A methionine lies in the middle of a beta strand on the target, the response regulator OmpR from Gammaproteobacteria. In the starting model, a minibinder of 84 residues lays its first strand alongside this one and covers the greasy surfaces on either side. Every structure and outcome here is a computed prediction, untested by experiment.

Target sequence: MQENFKILVVDDDARLRSLLERYLSEQGFQVRTVSNAEQMDRLLTRENFNLMILDLMLPGEDGLSICRRYVAQTTCFLS

Starting binder: NNLIIAAIDGPIEPDGEGPADLYVFAPSKKMAKKTKRLFKKVVDEEDISVEYDEDNNIFVVAVEFPGNLKNLDKMIKVMRKVQQ

The two are predicted to dock like this:
Amino acid sequence: MQENFKILVVDDDARLRSLLERYLSEQGFQVRTVSNAEQMDRLLTRENFNLMILDLMLPGEDGLSICRRYVAQTTCFLS
Amino acid sequence: NNLIIAAIDGPIEPDGEGPADLYVFAPSKKMAKKTKRLFKKVVDEEDISVEYDEDNNIFVVAVEFPGNLKNLDKMIKVMRKVQQ
Repeated sequence: MQENFKILVVDDDARLRSLLERYLSEQGFQVRTVSNAEQMDRLLTRENFNLMILDLMLPGEDGLSICRRYVAQTTCFLS
Repeated sequence: NNLIIAAIDGPIEPDGEGPADLYVFAPSKKMAKKTKRLFKKVVDEEDISVEYDEDNNIFVVAVEFPGNLKNLDKMIKVMRKVQQ
């Protein structure tokens, strides 16, 4: 029986994305992976997630800026 | 809507032993305290630190862990408990 805990992984390494998707799915998580912030933004408009994990060395927008942006969004959600 | 936002710095290998860092971005002091309390059950306290980003009113909980799949799974399970 699968837990309803859904994880989004953002990492530009395709081999690691495949490895994490397979391994974490075997542990009972629902896993989606994307390779960059643009794909991440699009997916977050379509699906809800419990956890987002970012590689800090993403090309383009850095991972800390991404994390701060999304934290600000979640704190304003219900106001 | 309870999205936990985290970042990882450092190599993750299937059976790696090198250090990796997990950063959990907490929007409140209450969440940061819960996060640290739960991580203390699975890593040594000296491997946990909490930083306050005053400009953004965000707490960053940093956890050092062995950069492998088993330990990443442990970190994720702790974060799942933070939501509970």

That methionine is the target's M52. Each variant is built on the working design, the best so far, and compared with it. Its mutations are carried forward only if it improves on that design.

We begin with I4→A/N56→P. Binder I4, in the first strand, forms backbone hydrogen bonds with target N50 and M52 and rests against L51, while N56, in a loop, grazes target R68. The pair is predicted to be harmless. A4 keeps the same contacts, and P56 settles against target R68 and A72 as binder I58 loses R68. Position 4 seems to work mainly through its backbone.

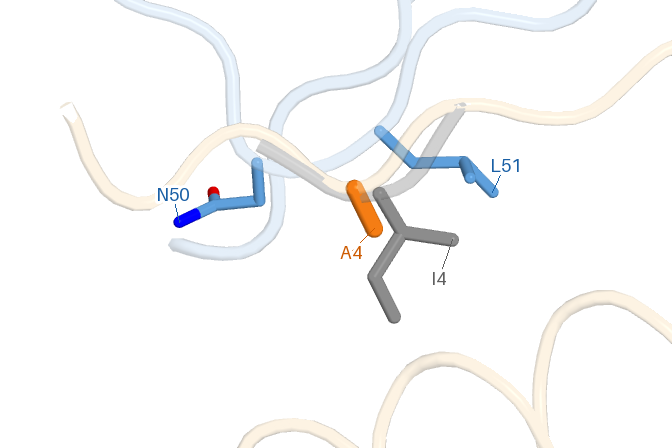
I4→A beside target N50 and L51, with the old side chain in gray, the new one in orange and target residues in blue. The close-ups each come from a single predicted structure, whose polar contacts are dashed; the text follows the consensus of the predictions, so the two can differ.

K70→D/Q83→E alters the binder's second helix, where K70 brushes target Y23 and Q83 hydrogen-bonds to the backbone of target N50. The modelled interaction stays about the same. D70 gains a hydrogen bond to target Y23, and E83 bonds to N50 and leans on F5. Such bonds may add little because water can satisfy these groups too.

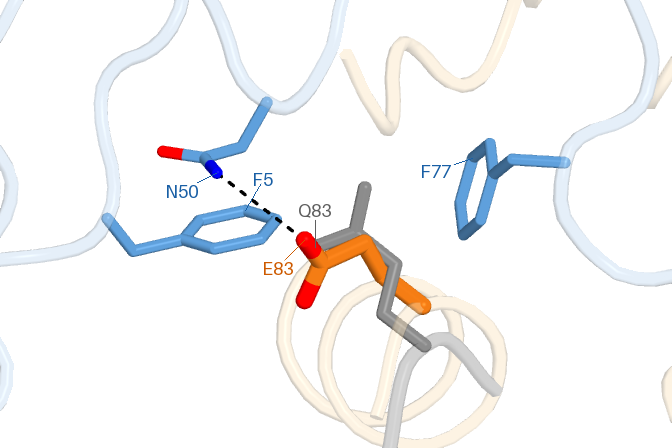
Q83→E with target F5, N50 and F77.

In I4→M/R80→E, the strand residue beside target L51 is replaced along with a helix arginine that lies on target F5. Predicted binding is essentially unchanged, as are the contacts. That the charge at position 80 can be reversed suggests that F5 meets mostly the carbon stem of the side chain.

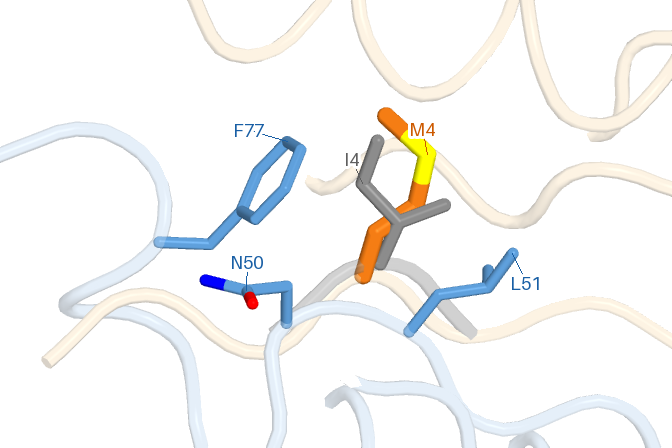
I4→M with target N50, L51 and F77.

N2→D/N56→T swaps loop asparagines that only skim target N50 and R68, respectively. There is no appreciable predicted gain or loss. Both replacements stay at the fringe of the interface, where small polar side chains probably face mostly water.

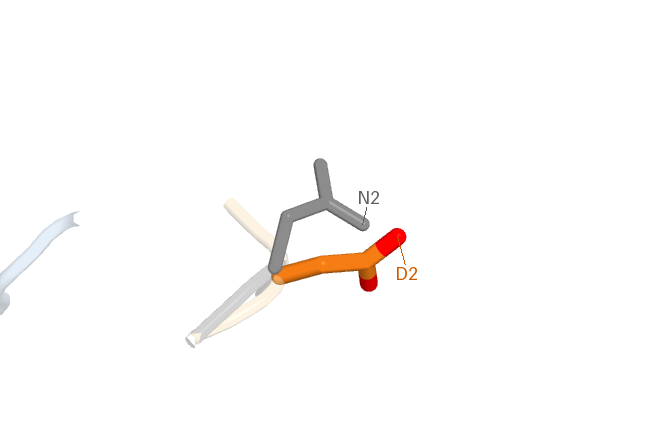
N2→D, with no target residue near enough to be drawn.

Next comes L3→M/I8→L, in the first strand. Binder L3 sits among target F49, L51 and M52, while I8 touches target I53 and pairs its backbone with L54 and L56. This variant is expected to bind about as well as the working design. M3 reaches further, to target L44 and N50, and L8 preserves the old contacts. Similar hydrophobic side chains appear interchangeable here.

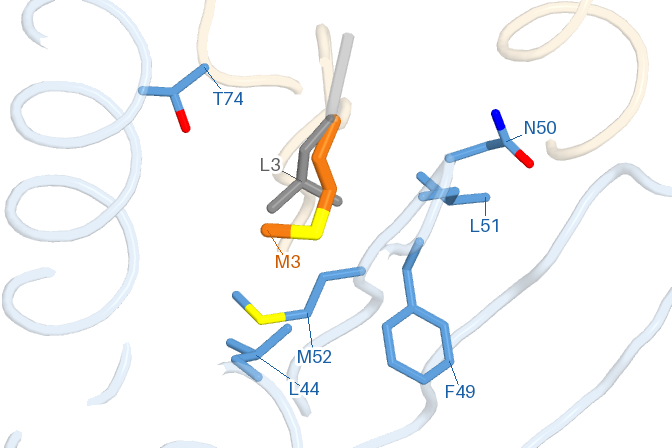
L3→M among target L44, F49, N50, L51 and M52.

L3→G/I5→E/D9→F changes the same strand. Besides L3, it replaces I5, which nestles among target M52, C67, Y70 and V71, and D9, which lies against target L56. The modelled interaction gets weaker. The strand slips along its partner, so that binder A6 pairs with target N50 and I8 with M52. G3 makes little contact, E5 bonds to N50, and F9 lands on target L54, G63 and C67. Removing a hydrophobic anchor and putting charge into a greasy patch could both encourage the slip.

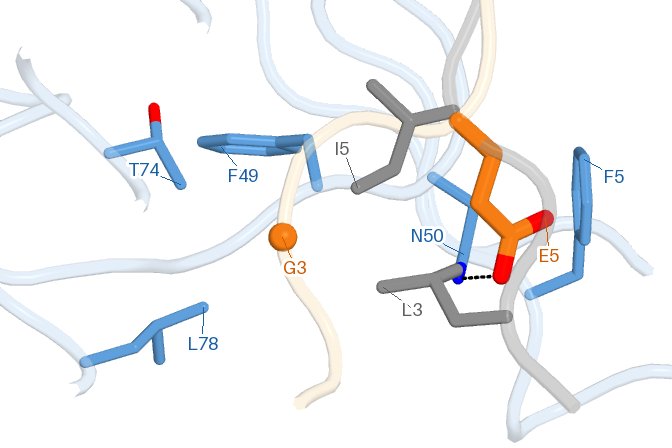
I5→E and L3→G near target F5, F49 and N50, with the old binder laid onto the new pose.

With A6→L/L72→D, the binder changes an alanine whose backbone pairs with target M52 and L54, and a helix leucine in faint contact with target L20. The predicted loss is large. L6 keeps the backbone bonds, but D72 finds no stable partner, and binder I5 loses target Y70 and V71. Leucine may crowd the paired strands, or aspartate may disturb the hydrophobic face of the helix.

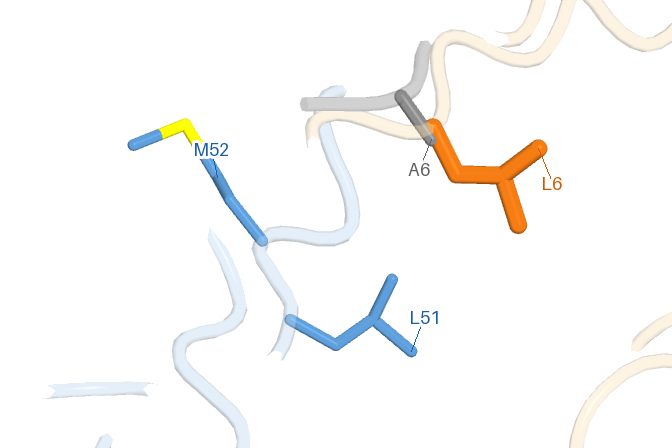
A6→L beside target L51 and M52.

L3→M/D9→F/K77→F revisits the binder residues next to target F49 and L56, and also replaces a helix lysine resting on target F29. It is predicted to bind worse. F9 moves to target M57, F77 has no lasting target contact, and binder I8 loses its backbone bond to L56. Since L3→M was tolerated earlier, the phenylalanines are the likelier cause, perhaps because F9 unsettles the end of the strand.

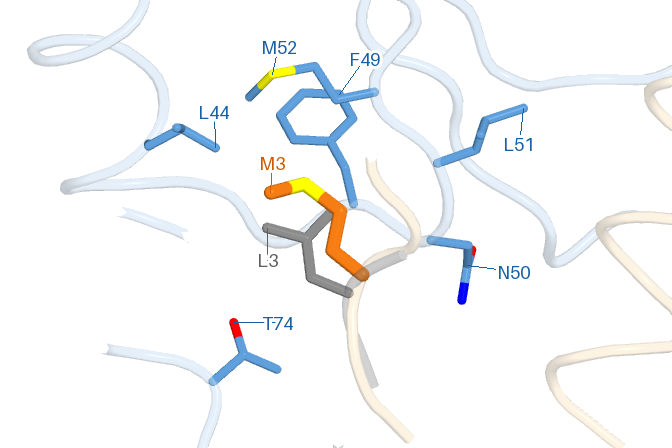
L3→M with target L44, F49, L51 and M52.

Now consider I8→E/F25→W/I76→E. Binder I8 touches target I53, and F25, in the second strand, covers target L64, C67 and V71. I76 projects from the helix into a pocket of target I7, L24, F29, L51 and I53. The variant is expected to be a far weaker binder, and no reliable arrangement of the complex emerges. Burying glutamates in place of isoleucines would be costly, though the larger tryptophan may also contribute.

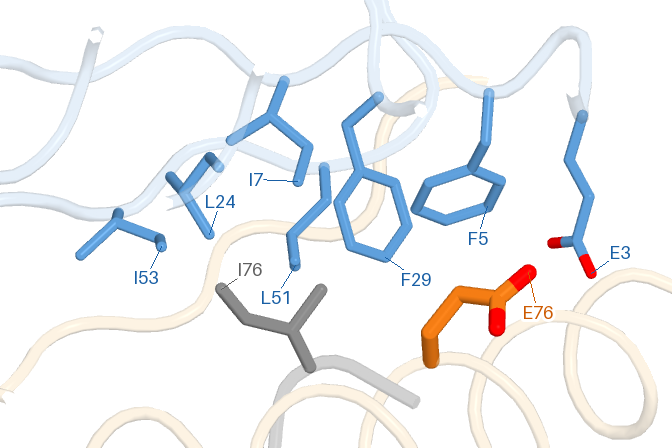
I76→E with target I7, L24, F29, L51 and I53.

I4→Y/F25→K/I58→V combines changes at the paired backbone, at the ring over target L64, C67 and V71, and at a fourth-strand isoleucine touching target R68 and V71. Together they are predicted to be very harmful. The binder shifts, Y4 trades its strand pairing for target F49, Y70 and T74, and neither K25 nor V58 holds on to the target. A charged lysine probably suits this hydrophobic helix face poorly, but its effect is not isolated.

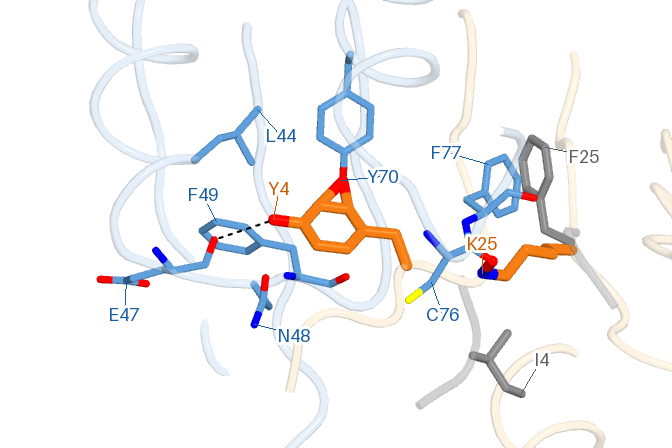
I4→Y and F25→K with target L44, F49 and Y70, the old binder laid onto the new pose.

In N2→R/I4→P/Y23→F, binder N2 starts out grazing target N50, I4 bonded to N50 and M52, and the binder's own Y23 against target L56. The modelled interaction becomes much weaker. F23 keeps its contact and R2 reaches target L78, but P4 loses the backbone bonds, and neighbouring L3 leaves its site. Proline has no amide hydrogen to donate, which likely breaks the pairing that alanine and methionine preserved.

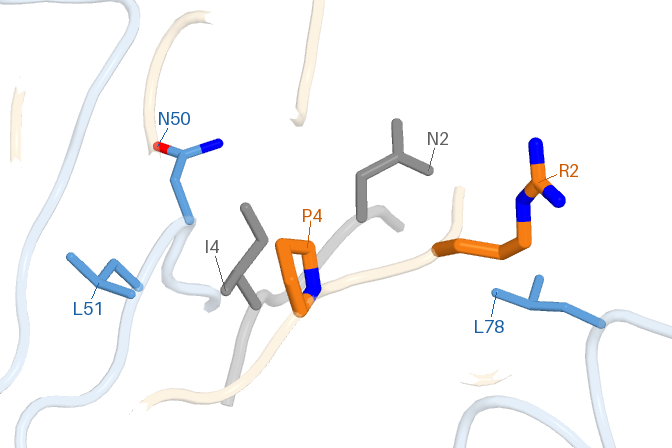
I4→P and N2→R with target N50, L51 and L78.

I5→K/A6→L replaces the isoleucine among target M52, C67, Y70 and V71 and the paired alanine next to it. A much weaker binder is predicted. The strand slides again, K5 retains only target Y70 and V71, and binder L3 comes away from its site. As with glutamate, charge at position 5 is a plausible cause, although A6→L has also appeared in another large predicted loss.

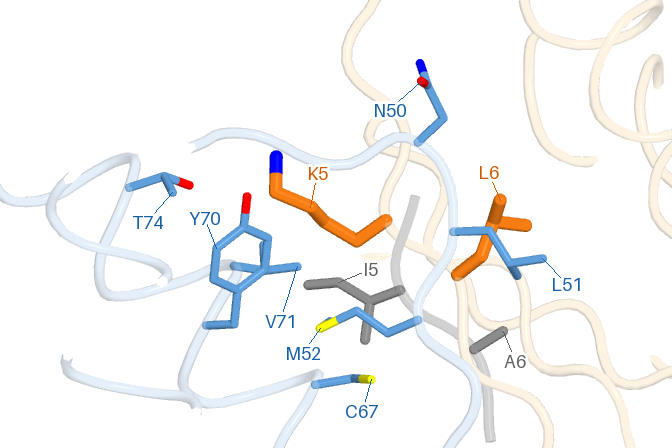
I5→K and A6→L with target N50, L51, M52, C67, Y70 and V71.

N56→H/L69→M/K70→R concerns binder N56, just reaching target R68, L69, lying on target L19 and Y23, and K70, at the edge of that tyrosine. These mutations are predicted to be harmless. H56 rests on R68 and M69 adds target L20, while binder I12 loses target L16. Position 69 stays hydrophobic and the others are peripheral, which may explain the tolerance.

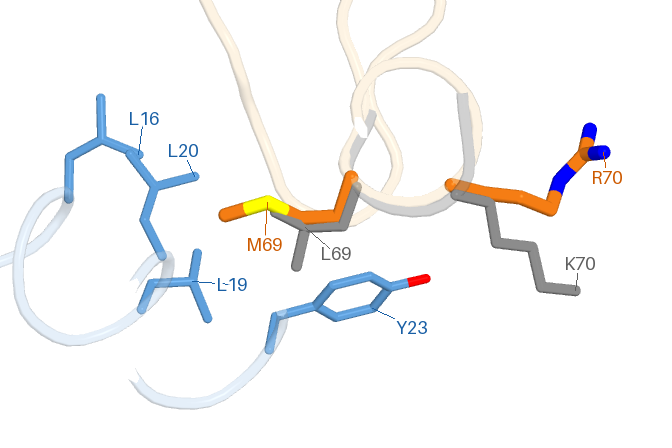
L69→M and K70→R with target L16, L19, L20 and Y23.

I5→P/D73→L/Q83→S returns to the isoleucine by target M52 and C67, and also changes helix residues D73, against target Q27, and Q83, bonded to target N50. The modelled interaction gets stronger, and this becomes the working design. L73 spreads across target Y23, Q27 and F29, P5 keeps C67, Y70 and V71, and S83 gives up the hydrogen bond. Covering aromatic rings with leucine is a plausible source of the gain, though no mutation is tested alone. Proline probably fits at position 5 because, unlike its neighbours, this residue makes no backbone bond to the target.

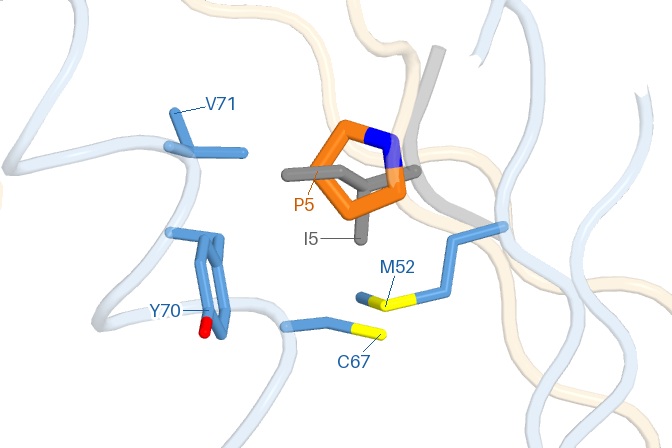
I5→P with target M52, C67, Y70 and V71.

On this new background, I4→M/P5→V changes the residue paired with target N50 and M52 and the proline touching C67, Y70 and V71. Predicted binding hardly moves. M4 keeps the pairing, and V5 contacts target M52, C67 and V71. Position 5 therefore seems to need a compact nonpolar side chain, not proline in particular.

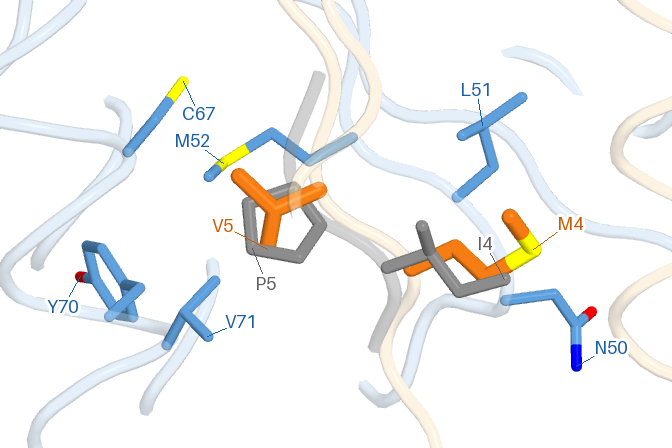
P5→V and I4→M with target N50, L51, M52, C67, Y70 and V71.

P27→F/I76→F replaces a loop proline now only brushing target V71 and T75, and the isoleucine among target I7, L24, F29 and I53. The result is a large predicted loss. F27 meets target V71 and T74, and F76 keeps the pocket contacts and adds L51, so the contacts do not explain the outcome. The rings may be too bulky, or the loop may depend on proline for its shape.

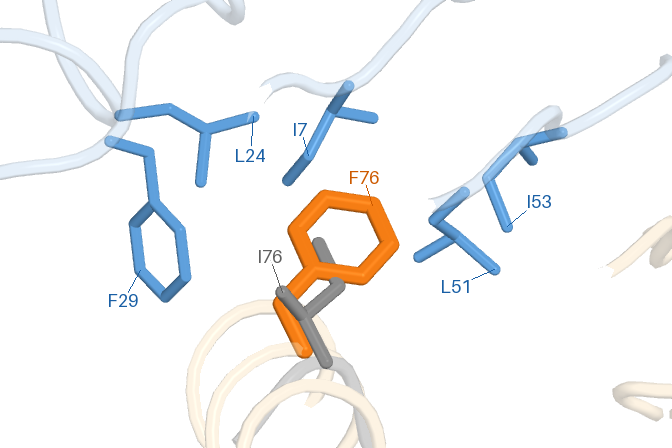
I76→F with target I7, L24, F29, L51 and I53.

In L72→M/M79→H, both binder residues belong to the second helix, with L72 just touching target L20 and M79 lying on target L51. The variant is predicted to bind far worse. M72 extends to target L20, Y23 and L24, while H79 turns to F5 and bonds to the backbone of N50. Meanwhile the first strand slips and binder L3 loses its site. These helix residues may help hold the strand in register.

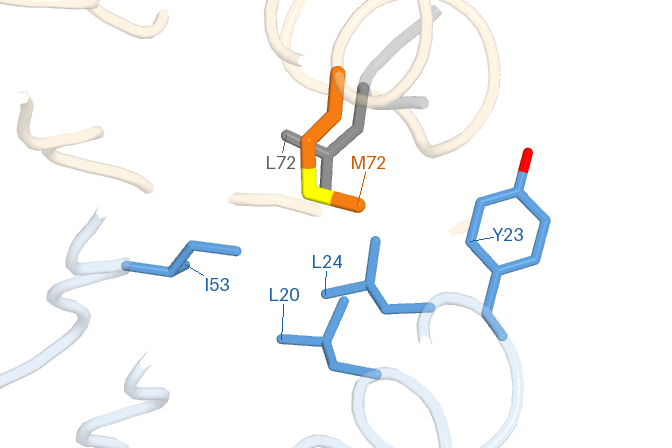
L72→M with target L20, Y23, L24 and I53.

F25→V/R80→K shortens the binder residue now covering target L64, C67, R68 and V71, and swaps the arginine on target F5 and F29. This brings a predicted gain, and both mutations are kept. V25 touches just C67 and V71, and K80 just F5, while binder L3 picks up target N50 and Y70 and P5 reaches M52. Valine, which suits strands and stays hydrophobic, may let the binder seat more comfortably, but the lysine could share the credit.

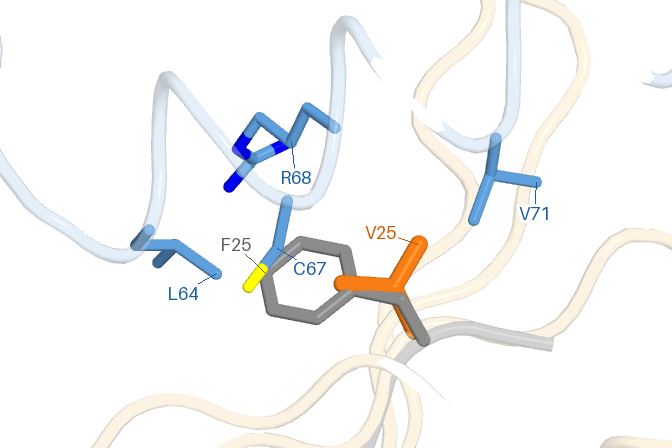
F25→V with target L64, C67, R68 and V71.

The best design overall thus carries I5→P/F25→V/D73→L/R80→K/Q83→S. It is predicted to bind better than the starting design, with a confidently modelled interface.

Final binder: NNLIPAAIDGPIEPDGEGPADLYVVAPSKKMAKKTKRLFKKVVDEEDISVEYDEDNNIFVVAVEFPGNLKNLLKMIKVMKKVSQ

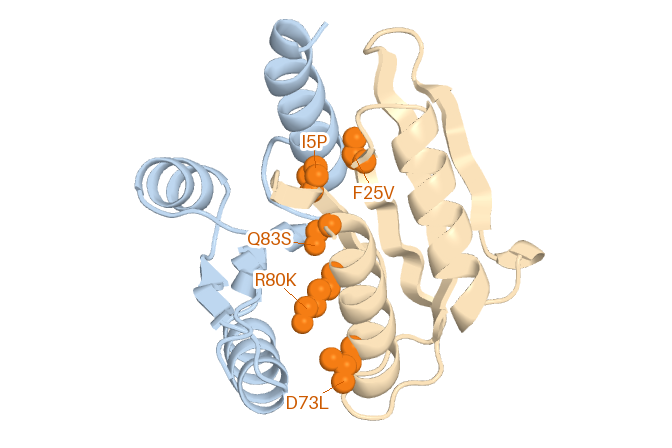
The final complex, with the target in pale blue, the binder in pale orange and side chains that differ from the start as orange spheres.

For this target, the predictions favor a binder strand held in register, with positions 4, 6 and 8 pairing their backbones with target N50, M52, L54 and L56. Position 4 accepts alanine, isoleucine or methionine, position 6 is safest as alanine, and position 8 takes isoleucine or leucine. On one side of the strand, they favor leucine or methionine at binder position 3, by target F49, and compact nonpolar residues at 5 and 25, against target C67 and V71. Nearby, binder E51 and D53 form salt bridges with target R68, though neither was varied.

On the other side, they favor a hydrophobic binder helix face: leucine or methionine at 69 over target L19 and Y23, leucine at 73 over Y23 and F29, and isoleucine in the pocket at 76, with L72 and M79 left in place. Binder positions 2, 56, 70, 80 and 83 tolerate varied polar residues, and extra hydrogen bonds there bring no evident predicted benefit. The changes to avoid, each seen only in combination with others, are charge on the hydrophobic surfaces, proline where the backbone must donate a hydrogen bond, and added bulk at binder positions 4, 6, 9, 27 or 76, such as aromatic rings or leucine in place of alanine.